Engineer: How does a nanobody cover a mostly helical surface where greasy side chains lie among charged ones? Burying the first is favorable, but burying the second without a partner is costly. Our target is a SKP1-like protein from flowering plants.

The target sequence is: MSSRKITLKSSDGETFEVEEAVALESQTIKHMIEDDCADNGIPLPNVTSKILSKVIEYCKKHVETPKAEDRVASTDEELKNWDLEFVKVDQATLFDLILAANYLNIKSLLDLTCQTVADMIKGKTPEEIRKTFNIKNDFTPEEEEEVRRENQWAFE

The starting nanobody is: EVQLVESGGGLVQPGGSLRLSCAASGGFGNILFMGWFRQAPGKEREFVAAIFILGGITAYADSVKGRFTISADNSKNTAYLQMNSLKPEDTAVYYCAKLDIYGRMDWGQGTLVTVSS

Here is the predicted structure of the unmutated complex.
């Protein structure tokens, strides 16, 4: 049997069934599987279904990349181009992918998304950067504290 | 509130080294990256280096790659820029910067680095 299925549960209640090989791209999920914590699905309480579906898409593509015997620079170029299209998303989605990749310990996804942010900044003036990230300067102390609490999970 | 406290600038001979420091007074929570930009006289502010607090990923401008190394010490909430093999064209005001998960970019007051014989 070439495929064992792992069930993942997003923060907003959707379930995703993935091949074990795809799930193992995440060190975090791998540890849960090793601890026998996958019996009733693995809850991911801080990753929405929107973001989890994109993470799964990334992991599937990177696991499915063939080991063809003539694997050459053209195959690596195709994956690189796929990655470039994958990160053509809005800023909020990009930041959410960074948080999810770190939480799920998916090094290649974290590298890709962080590099994308770095590329968005290179060669830009501070004013251009503010426009690129739609930066807001006017959070109240209460708003800052609430968002800090909501995102604390990503920094633990 | 988070403030960026910069130190480490100064005057140095070509080929010399300096280490810049930037401490985030409110800690690294909610910060995606810490980094430096620089502004030479008569030029626009340009990116130098960044370190992503999550995962430790680094990025460098091509003009400094191999000579500058950015790092972070999470226990001290401080980022460091080690600048080696300094050249006269590295002369600039260096601004520490942070980008948080809200998309806000905040800046330090800047530290002058002068490379001259």
């Amino acid at each position: 049997m070439s495929s064992r299925k792992i069930t993942l549960k997003s923060s907003d209640g959707e379930t995703f069934e993935v091949e074990e090989a795809v799930a193992l791209e995440s060190q975090t999920i791998k540890h849960m599987i090793e601890d026998d914590c996958a019996d009733n699905g693995i809850p991911l309480p801080n990753v929405t279904s929107k973001i989890l579906s994109k993470v799964i898409e990334y992991c599937k593509k990177h696991v499915e990349t063939p080991k063809a015997e003539d694997r050459v620079a053209s195959t690596d170029e195709e994956l690189k181009n796929w990655d470039l299209e994958f990160v053509k998303v809005d800023q909020a989605t990009l930041f959410d992918l960074i948080l999810a990749a770190n939480y799920l310990n998916i090094k290649s996804l974290l590298d890709l998304t962080c590099q994308t942010v770095a590329d968005m900044i290179k060669g830009k003036t501070p004013e251009e950067i503010r426009k690129t990230f739609n930066i807001k300067n006017d959070f109240t102390p209460e708003e800052e504290e609430e968002v800090r609490r909501e995102n604390q999970w990503a920094f633990e | 509130e988070v403030q960026l406290v910069e130190s480490g600038g100064g005057l140095v001979q070509p080929g010399g080294s300096l280490r810049l420091s930037c401490a985030a007074s409110g800690g690294f929570g909610n910060i995606l990256f810490m980094g430096w930009f620089r502004q030479a006289p008569g030029k626009e502010r340009e990116f130098v280096a960044a370190i992503f607090i999550l995962g430790g990923i680094t990025a460098y401008a091509d003009s400094v790659k191999g000579r500058f190394t950015i790092s972070a010490d999470n226990s001290k909430n401080t980022a460091y820029l080690q600048m080696n093999s300094l050249k006269p064209e590295d002369t600039a005001v260096y601004y520490c910067a942070k980008l948080d998960i809200y998309g806000r970019m905040d800046w330090g007051q800047g530290t002058l680095v002068t490379v001259s014989s």

Analyst: Every structure and outcome here is a prediction, with no binding measured. Numbering runs sequentially along each chain, without an antibody scheme. Each round alters the nanobody and is compared with the baseline, the best design so far.

Engineer: What does p.Phe52Val do in CDR2?

Analyst: Predicted affinity is higher, and this becomes the baseline. Phe52 lies against target Cys114 and Val117; valine keeps both and adds Ala118. A compact side chain may sit better against this helix, although contacts also shift elsewhere, with binder Ile101 losing target Asn151 and Phe155.

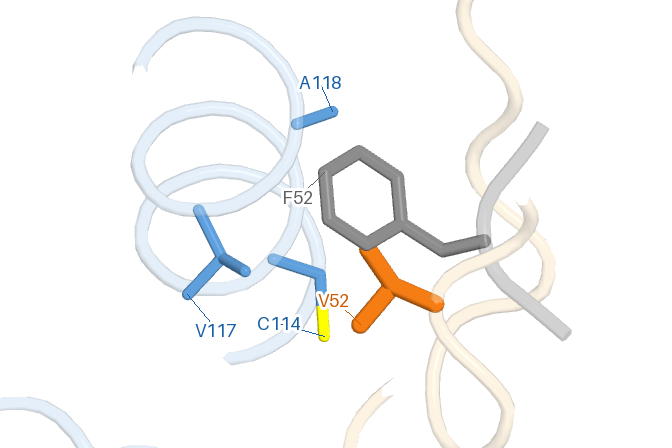
The p.Phe52Val change near target Cys114, Val117 and Ala118, with the old side chain gray, the new one orange and target residues blue. Here and below, any dashes link polar atoms that lie close in one sampled model; only those that persist from model to model count as bonds in the text.

Engineer: And p.Leu54Val, in the same loop?

Analyst: It lowers predicted affinity, so leucine stays. Leu54 touches target Ile98, while valine also meets Asn102, Leu110 and Phe155. Having more neighbors does not guarantee a better fit, and these contacts leave the loss unexplained.

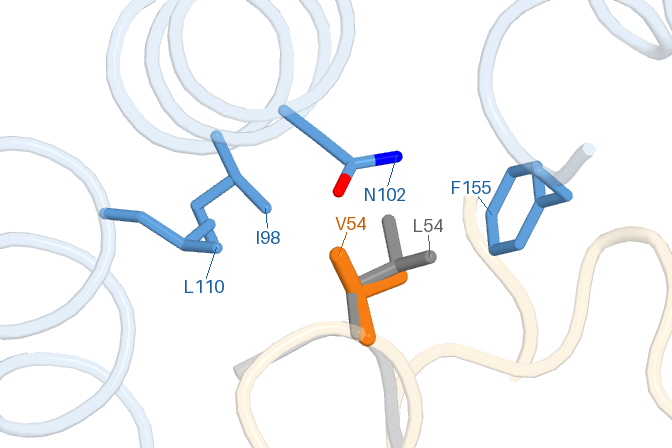
The p.Leu54Val change with target Ile98, Asn102, Leu110 and Phe155.

Engineer: What about p.Leu54Val together with p.Leu32Phe in CDR1?

Analyst: Predicted affinity is much lower, and both are dropped. Val54 again meets target Ile98, Asn102 and Phe155. Phe32 keeps leucine's contact with target Phe95 but trades Val117 for Leu99 and Phe155. Since Val54 alone costs less, the ring probably adds a penalty in this combination.

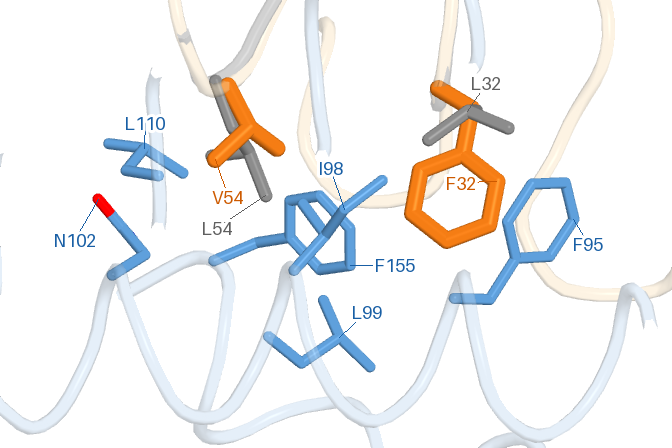
The p.Leu54Val and p.Leu32Phe changes around target Phe95, Ile98, Leu99 and Phe155.

Engineer: How do p.Ala50Asp, p.Leu54Tyr and p.Gly55Pro fare in CDR2?

Analyst: They give much lower predicted affinity, and the baseline stands. Tyr54 leaves target Ile98 for Leu110 and hydrogen bonds to Lys107 and Asp111. Pro55 loses glycine's light contact with target Leu110 and Cys114, while Asp50 puts a charge beside nonpolar target Ile121. The pose shifts, and framework Phe47 loses target Ile121 and Lys122. Any of the three could be responsible.

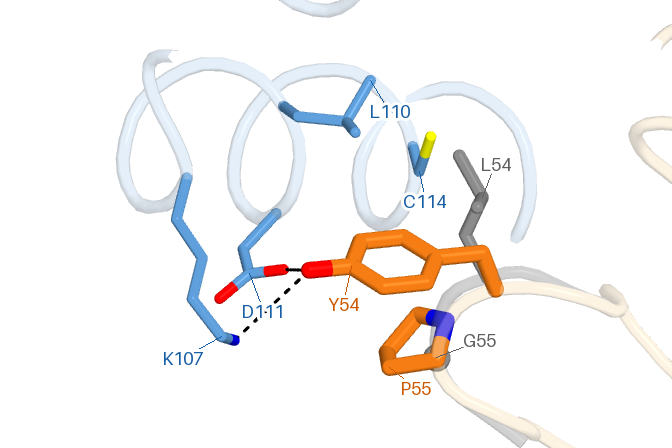
The p.Leu54Tyr and p.Gly55Pro changes beside target Lys107, Leu110, Asp111 and Cys114.

Engineer: What comes of p.Phe33Trp in CDR1 with p.Gly103Ser in CDR3?

Analyst: The pair has higher predicted affinity and is carried forward. Phe33 reaches only target Ile121, whereas the broader tryptophan also covers Ile129 and Phe133. Gly103 just grazes target Ile135; serine hydrogen bonds to Gln91 and the Phe133 backbone. Both look helpful, but this round cannot divide the credit.

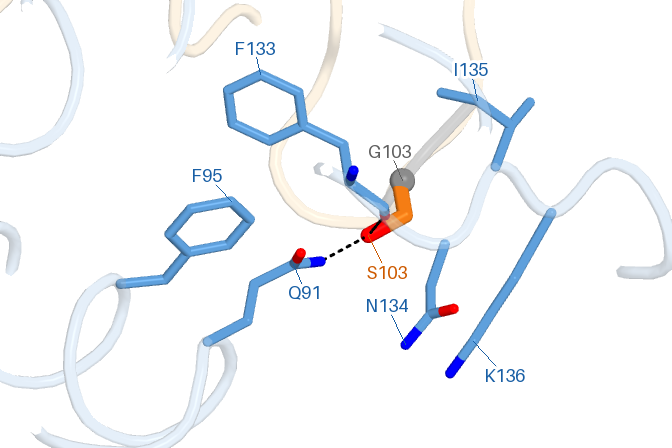
The p.Gly103Ser change near target Gln91, Phe133 and Ile135.

Engineer: And p.Ile101Trp with p.Tyr102Val in CDR3?

Analyst: Predicted affinity is about the same, so neither is kept. Ile101 only brushes target Phe95, while tryptophan spreads over Phe95, Ile98, Leu99 and Phe155. Val102 meets target Phe139 and Val147, where tyrosine has no stable contact. Binder Leu54 loses target Ile98, however, which may offset those gains.

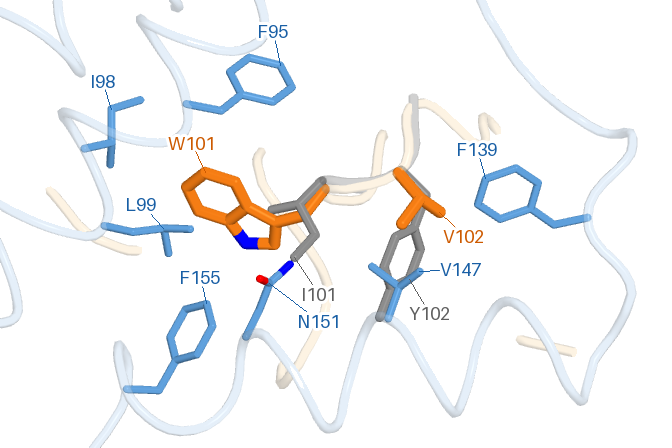
The p.Ile101Trp and p.Tyr102Val changes among target Phe95, Ile98, Leu99, Phe139, Val147 and Phe155.

Engineer: What happens with p.Ser103Pro?

Analyst: Predicted affinity holds level, and serine remains. Proline gives up the hydrogen bonds to target Gln91 and Phe133 and rests against Ile135. Either those bonds are worth little, or new nonpolar contacts, including binder Leu99 with target Phe95, compensate.

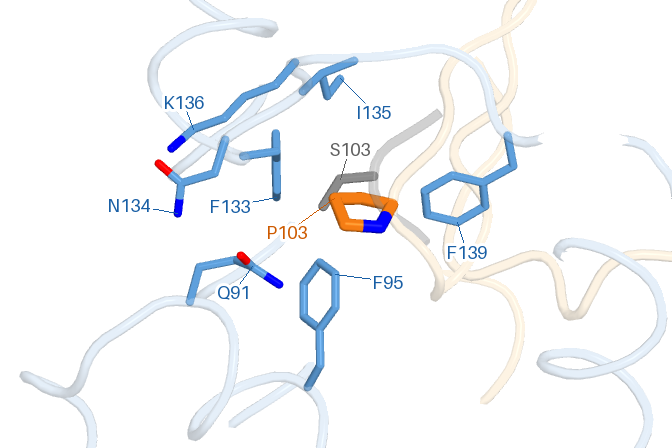
The p.Ser103Pro change with target Gln91, Phe133 and Ile135.

Engineer: How about p.Tyr102Ser and p.Ser103Asn?

Analyst: They leave predicted affinity essentially unchanged and are set aside. Ser102 picks up target Phe139 and Val147. Asn103 retains serine's hydrogen bonds and adds one to the target's Asn134 backbone. Such a bond may do little more than replace one to water.

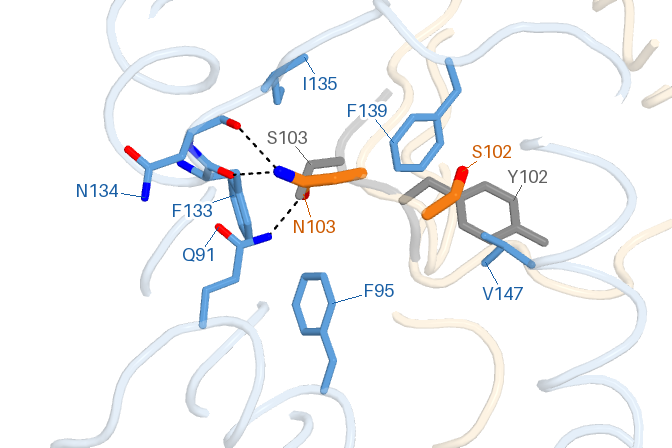
The p.Ser103Asn and p.Tyr102Ser changes near target Gln91, Phe133, Asn134, Phe139 and Val147.

Engineer: What of p.Trp33Tyr, p.Leu54Met and p.Met105Tyr, one in each CDR?

Analyst: Predicted affinity is far lower, so the baseline is retained. Tyr33 keeps target Ile121 but loses Ile129 and Phe133. Met54 extends beyond target Ile98 and Asn102 to Leu99, Ala154 and Phe155. Tyr105 preserves contact with target Ile129 and Ile135, and its backbone bonds to Asn137. Losing tryptophan's coverage is a plausible cause, though it is not isolated.

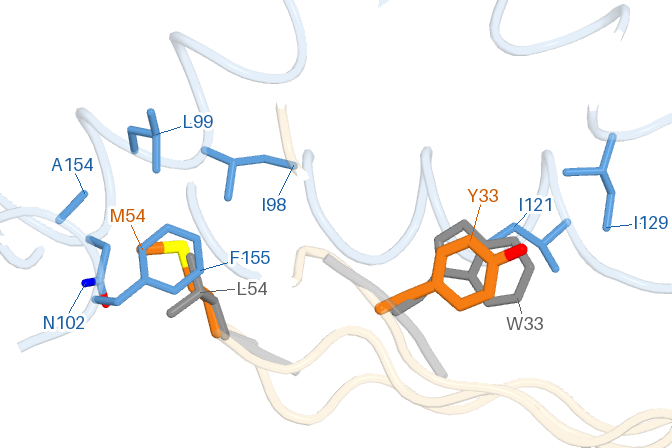
The p.Leu54Met and p.Trp33Tyr changes with target Ile98, Asn102, Ile121, Ile129 and Phe155.

Engineer: Does p.Gly29Asn in CDR1 make a difference?

Analyst: Predicted affinity is much the same, and glycine stays. Neither residue makes lasting contact with the target, which is consistent with that result.

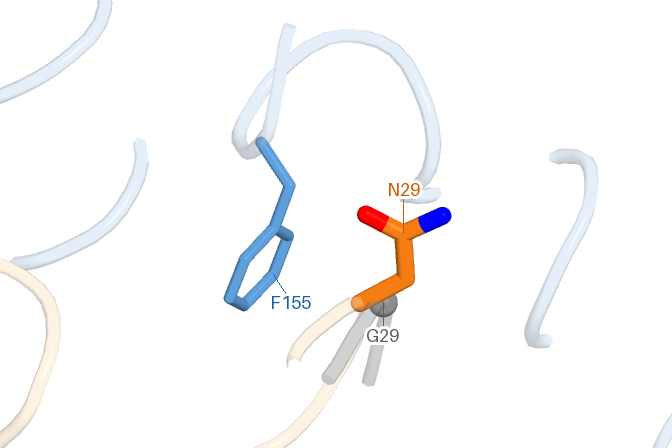
The p.Gly29Asn change, shown with target Phe155.

Engineer: And p.Phe28Pro in CDR1, with p.Ile101Tyr and p.Met105Leu in CDR3?

Analyst: Predicted affinity comes out higher, and all three enter the baseline. Phe28 has no stable partner, but proline lies against target Arg148 and hydrogen bonds to it through the backbone. Tyr101 covers target Phe95, Ile98, Leu99 and Phe155, a nonpolar patch suited to a ring. Leu105 keeps target Ile129 and Ile135 and adds a backbone bond to Asn137. The gain belongs to the set, especially as Trp101 covers that patch without improving its design.

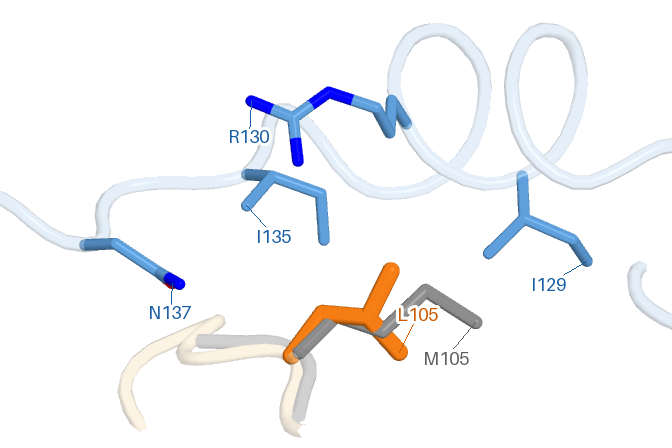
The p.Met105Leu change beside target Ile129, Ile135 and Asn137.

Engineer: What does p.Tyr102Asn do?

Analyst: There is no real change in predicted affinity, so tyrosine stays. In this baseline Tyr102 touches target Phe139, Val147 and Glu144, hydrogen bonding to the last. Asparagine keeps only the first two, suggesting that the Glu144 bond is dispensable.

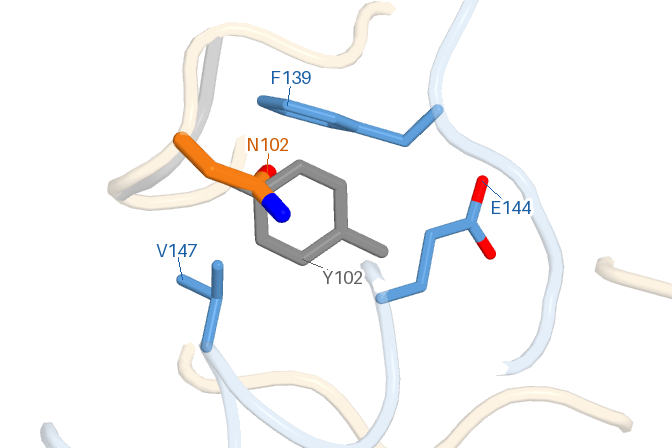
The p.Tyr102Asn change with target Phe139, Glu144 and Val147.

Engineer: How does p.Ala59Tyr fare in CDR2?

Analyst: Lower predicted affinity results, and alanine is kept. Ala59 nestles against target Ala118 and Lys122, while tyrosine touches only Lys122. That lysine also loses its contact with framework Phe47 and its salt bridge to framework Asp62, so the ring probably crowds out its neighbors.

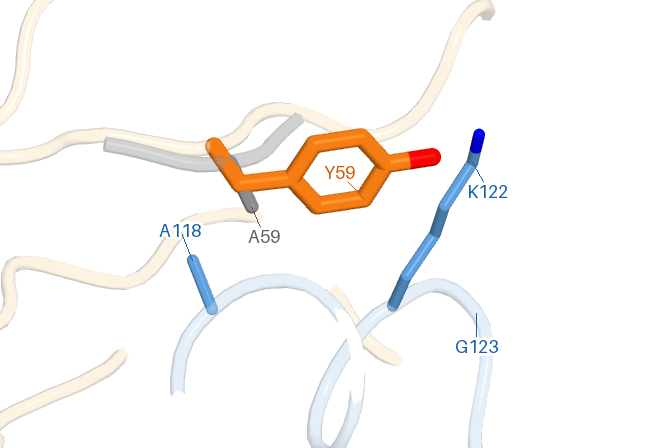
The p.Ala59Tyr change near target Ala118, Lys122 and Gly123.

Engineer: What about p.Ile57Val in CDR2 with p.Tyr101Arg?

Analyst: With these, predicted affinity is lower, and neither goes forward. Val57 keeps isoleucine's partners, target Cys114 and Gln115. Arg101 gains a salt bridge to target Asp96 and still touches Phe95 and Leu99, but lets go of Ile98 and Phe155. A charge seems a poor trade for that coverage, though Val57 may contribute.

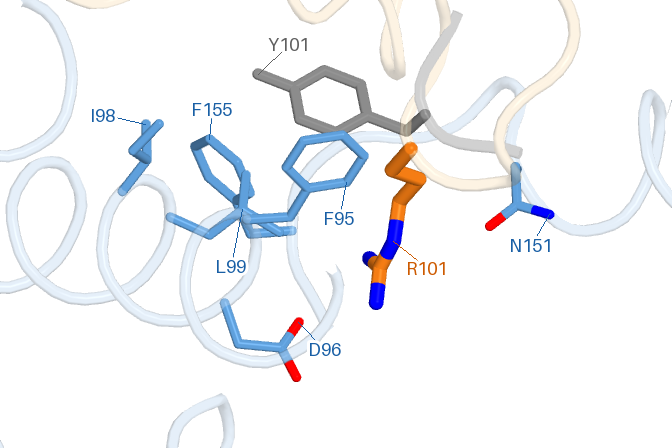
The p.Tyr101Arg change with target Phe95, Asp96, Ile98, Leu99 and Phe155.

Engineer: And p.Gly55Ser, p.Tyr101Phe and p.Tyr102Ser together?

Analyst: Predicted affinity is comparable, leaving the baseline in place. Ser55 firms up glycine's faint contact with target Cys114. Phe101 covers the same patch as tyrosine, so the hydroxyl appears optional. Ser102 keeps target Val147 but loses Phe139 and Glu144.

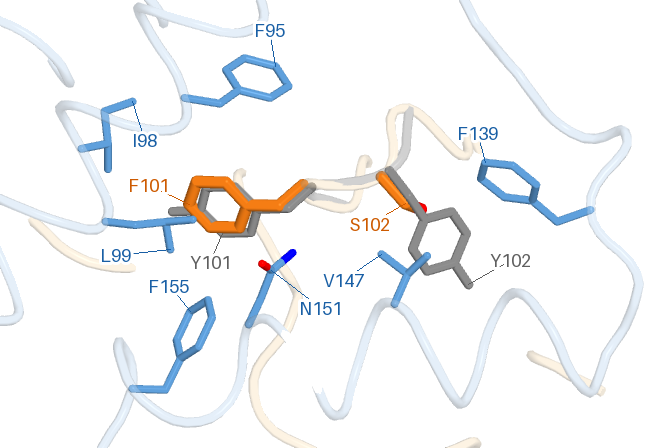
The p.Tyr101Phe and p.Tyr102Ser changes around target Phe95, Ile98, Leu99, Phe139, Val147 and Phe155.

Engineer: What follows from p.Pro28Ala with p.Ser103Ala?

Analyst: Predicted affinity hardly moves, and neither is adopted. Ala28 loses target Arg148. Ala103 loses the bonds to target Gln91 and Phe133 but keeps a backbone bond with Lys136, while binder Leu105 loses its bond to target Asn137. The lost interactions apparently contribute little, which points toward Trp33 and positions 101 and 105 as the likelier sources of those earlier gains.

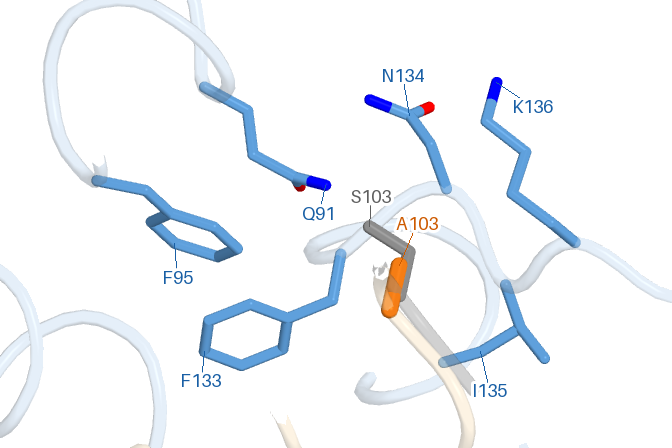
The p.Ser103Ala change near target Gln91, Phe133 and Lys136.

Engineer: Which design is best overall?

Analyst: It is the one carrying p.Phe28Pro, p.Phe33Trp, p.Phe52Val, p.Ile101Tyr, p.Gly103Ser and p.Met105Leu. Its predicted affinity is much higher than the starting design's, and its interface is modelled with confidence.

Its sequence is: EVQLVESGGGLVQPGGSLRLSCAASGGPGNILWMGWFRQAPGKEREFVAAIVILGGITAYADSVKGRFTISADNSKNTAYLQMNSLKPEDTAVYYCAKLDYYSRLDWGQGTLVTVSS

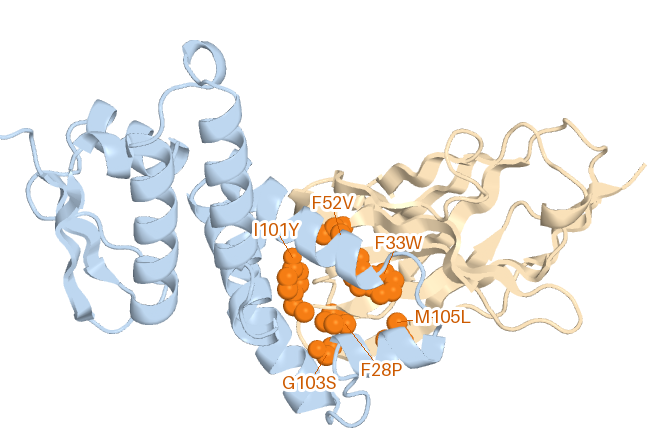
The whole final complex, with the target pale blue, the binder pale orange and side chains that differ from the start as orange spheres.

Engineer: So what does this target want from a binder?

Analyst: The predictions favor well-fitted nonpolar coverage. Compact Val52 suits target Cys114, Val117 and Ala118, the only gain traced to a single change. Broad Trp33 spans target Ile121, Ile129 and Phe133, with Leu105 against Ile129 and Ile135. Tyrosine or phenylalanine at binder position 101 covers target Phe95, Ile98, Leu99 and Phe155. Leucines are favored at binder positions 32 and 54, as is a small residue at 59, leaving target Lys122 available to framework Phe47 and Asp62.

Binder positions 28, 29, 102 and 103 tolerate the alternatives tried, and extra hydrogen bonds there bring no clear predicted benefit. The predictions argue against bulk at 52 or 59 and against replacing Leu54. Less certainly, because other changes accompany them, they disfavor a ring at 32, a smaller ring at 33 and a charge at 50 or 101.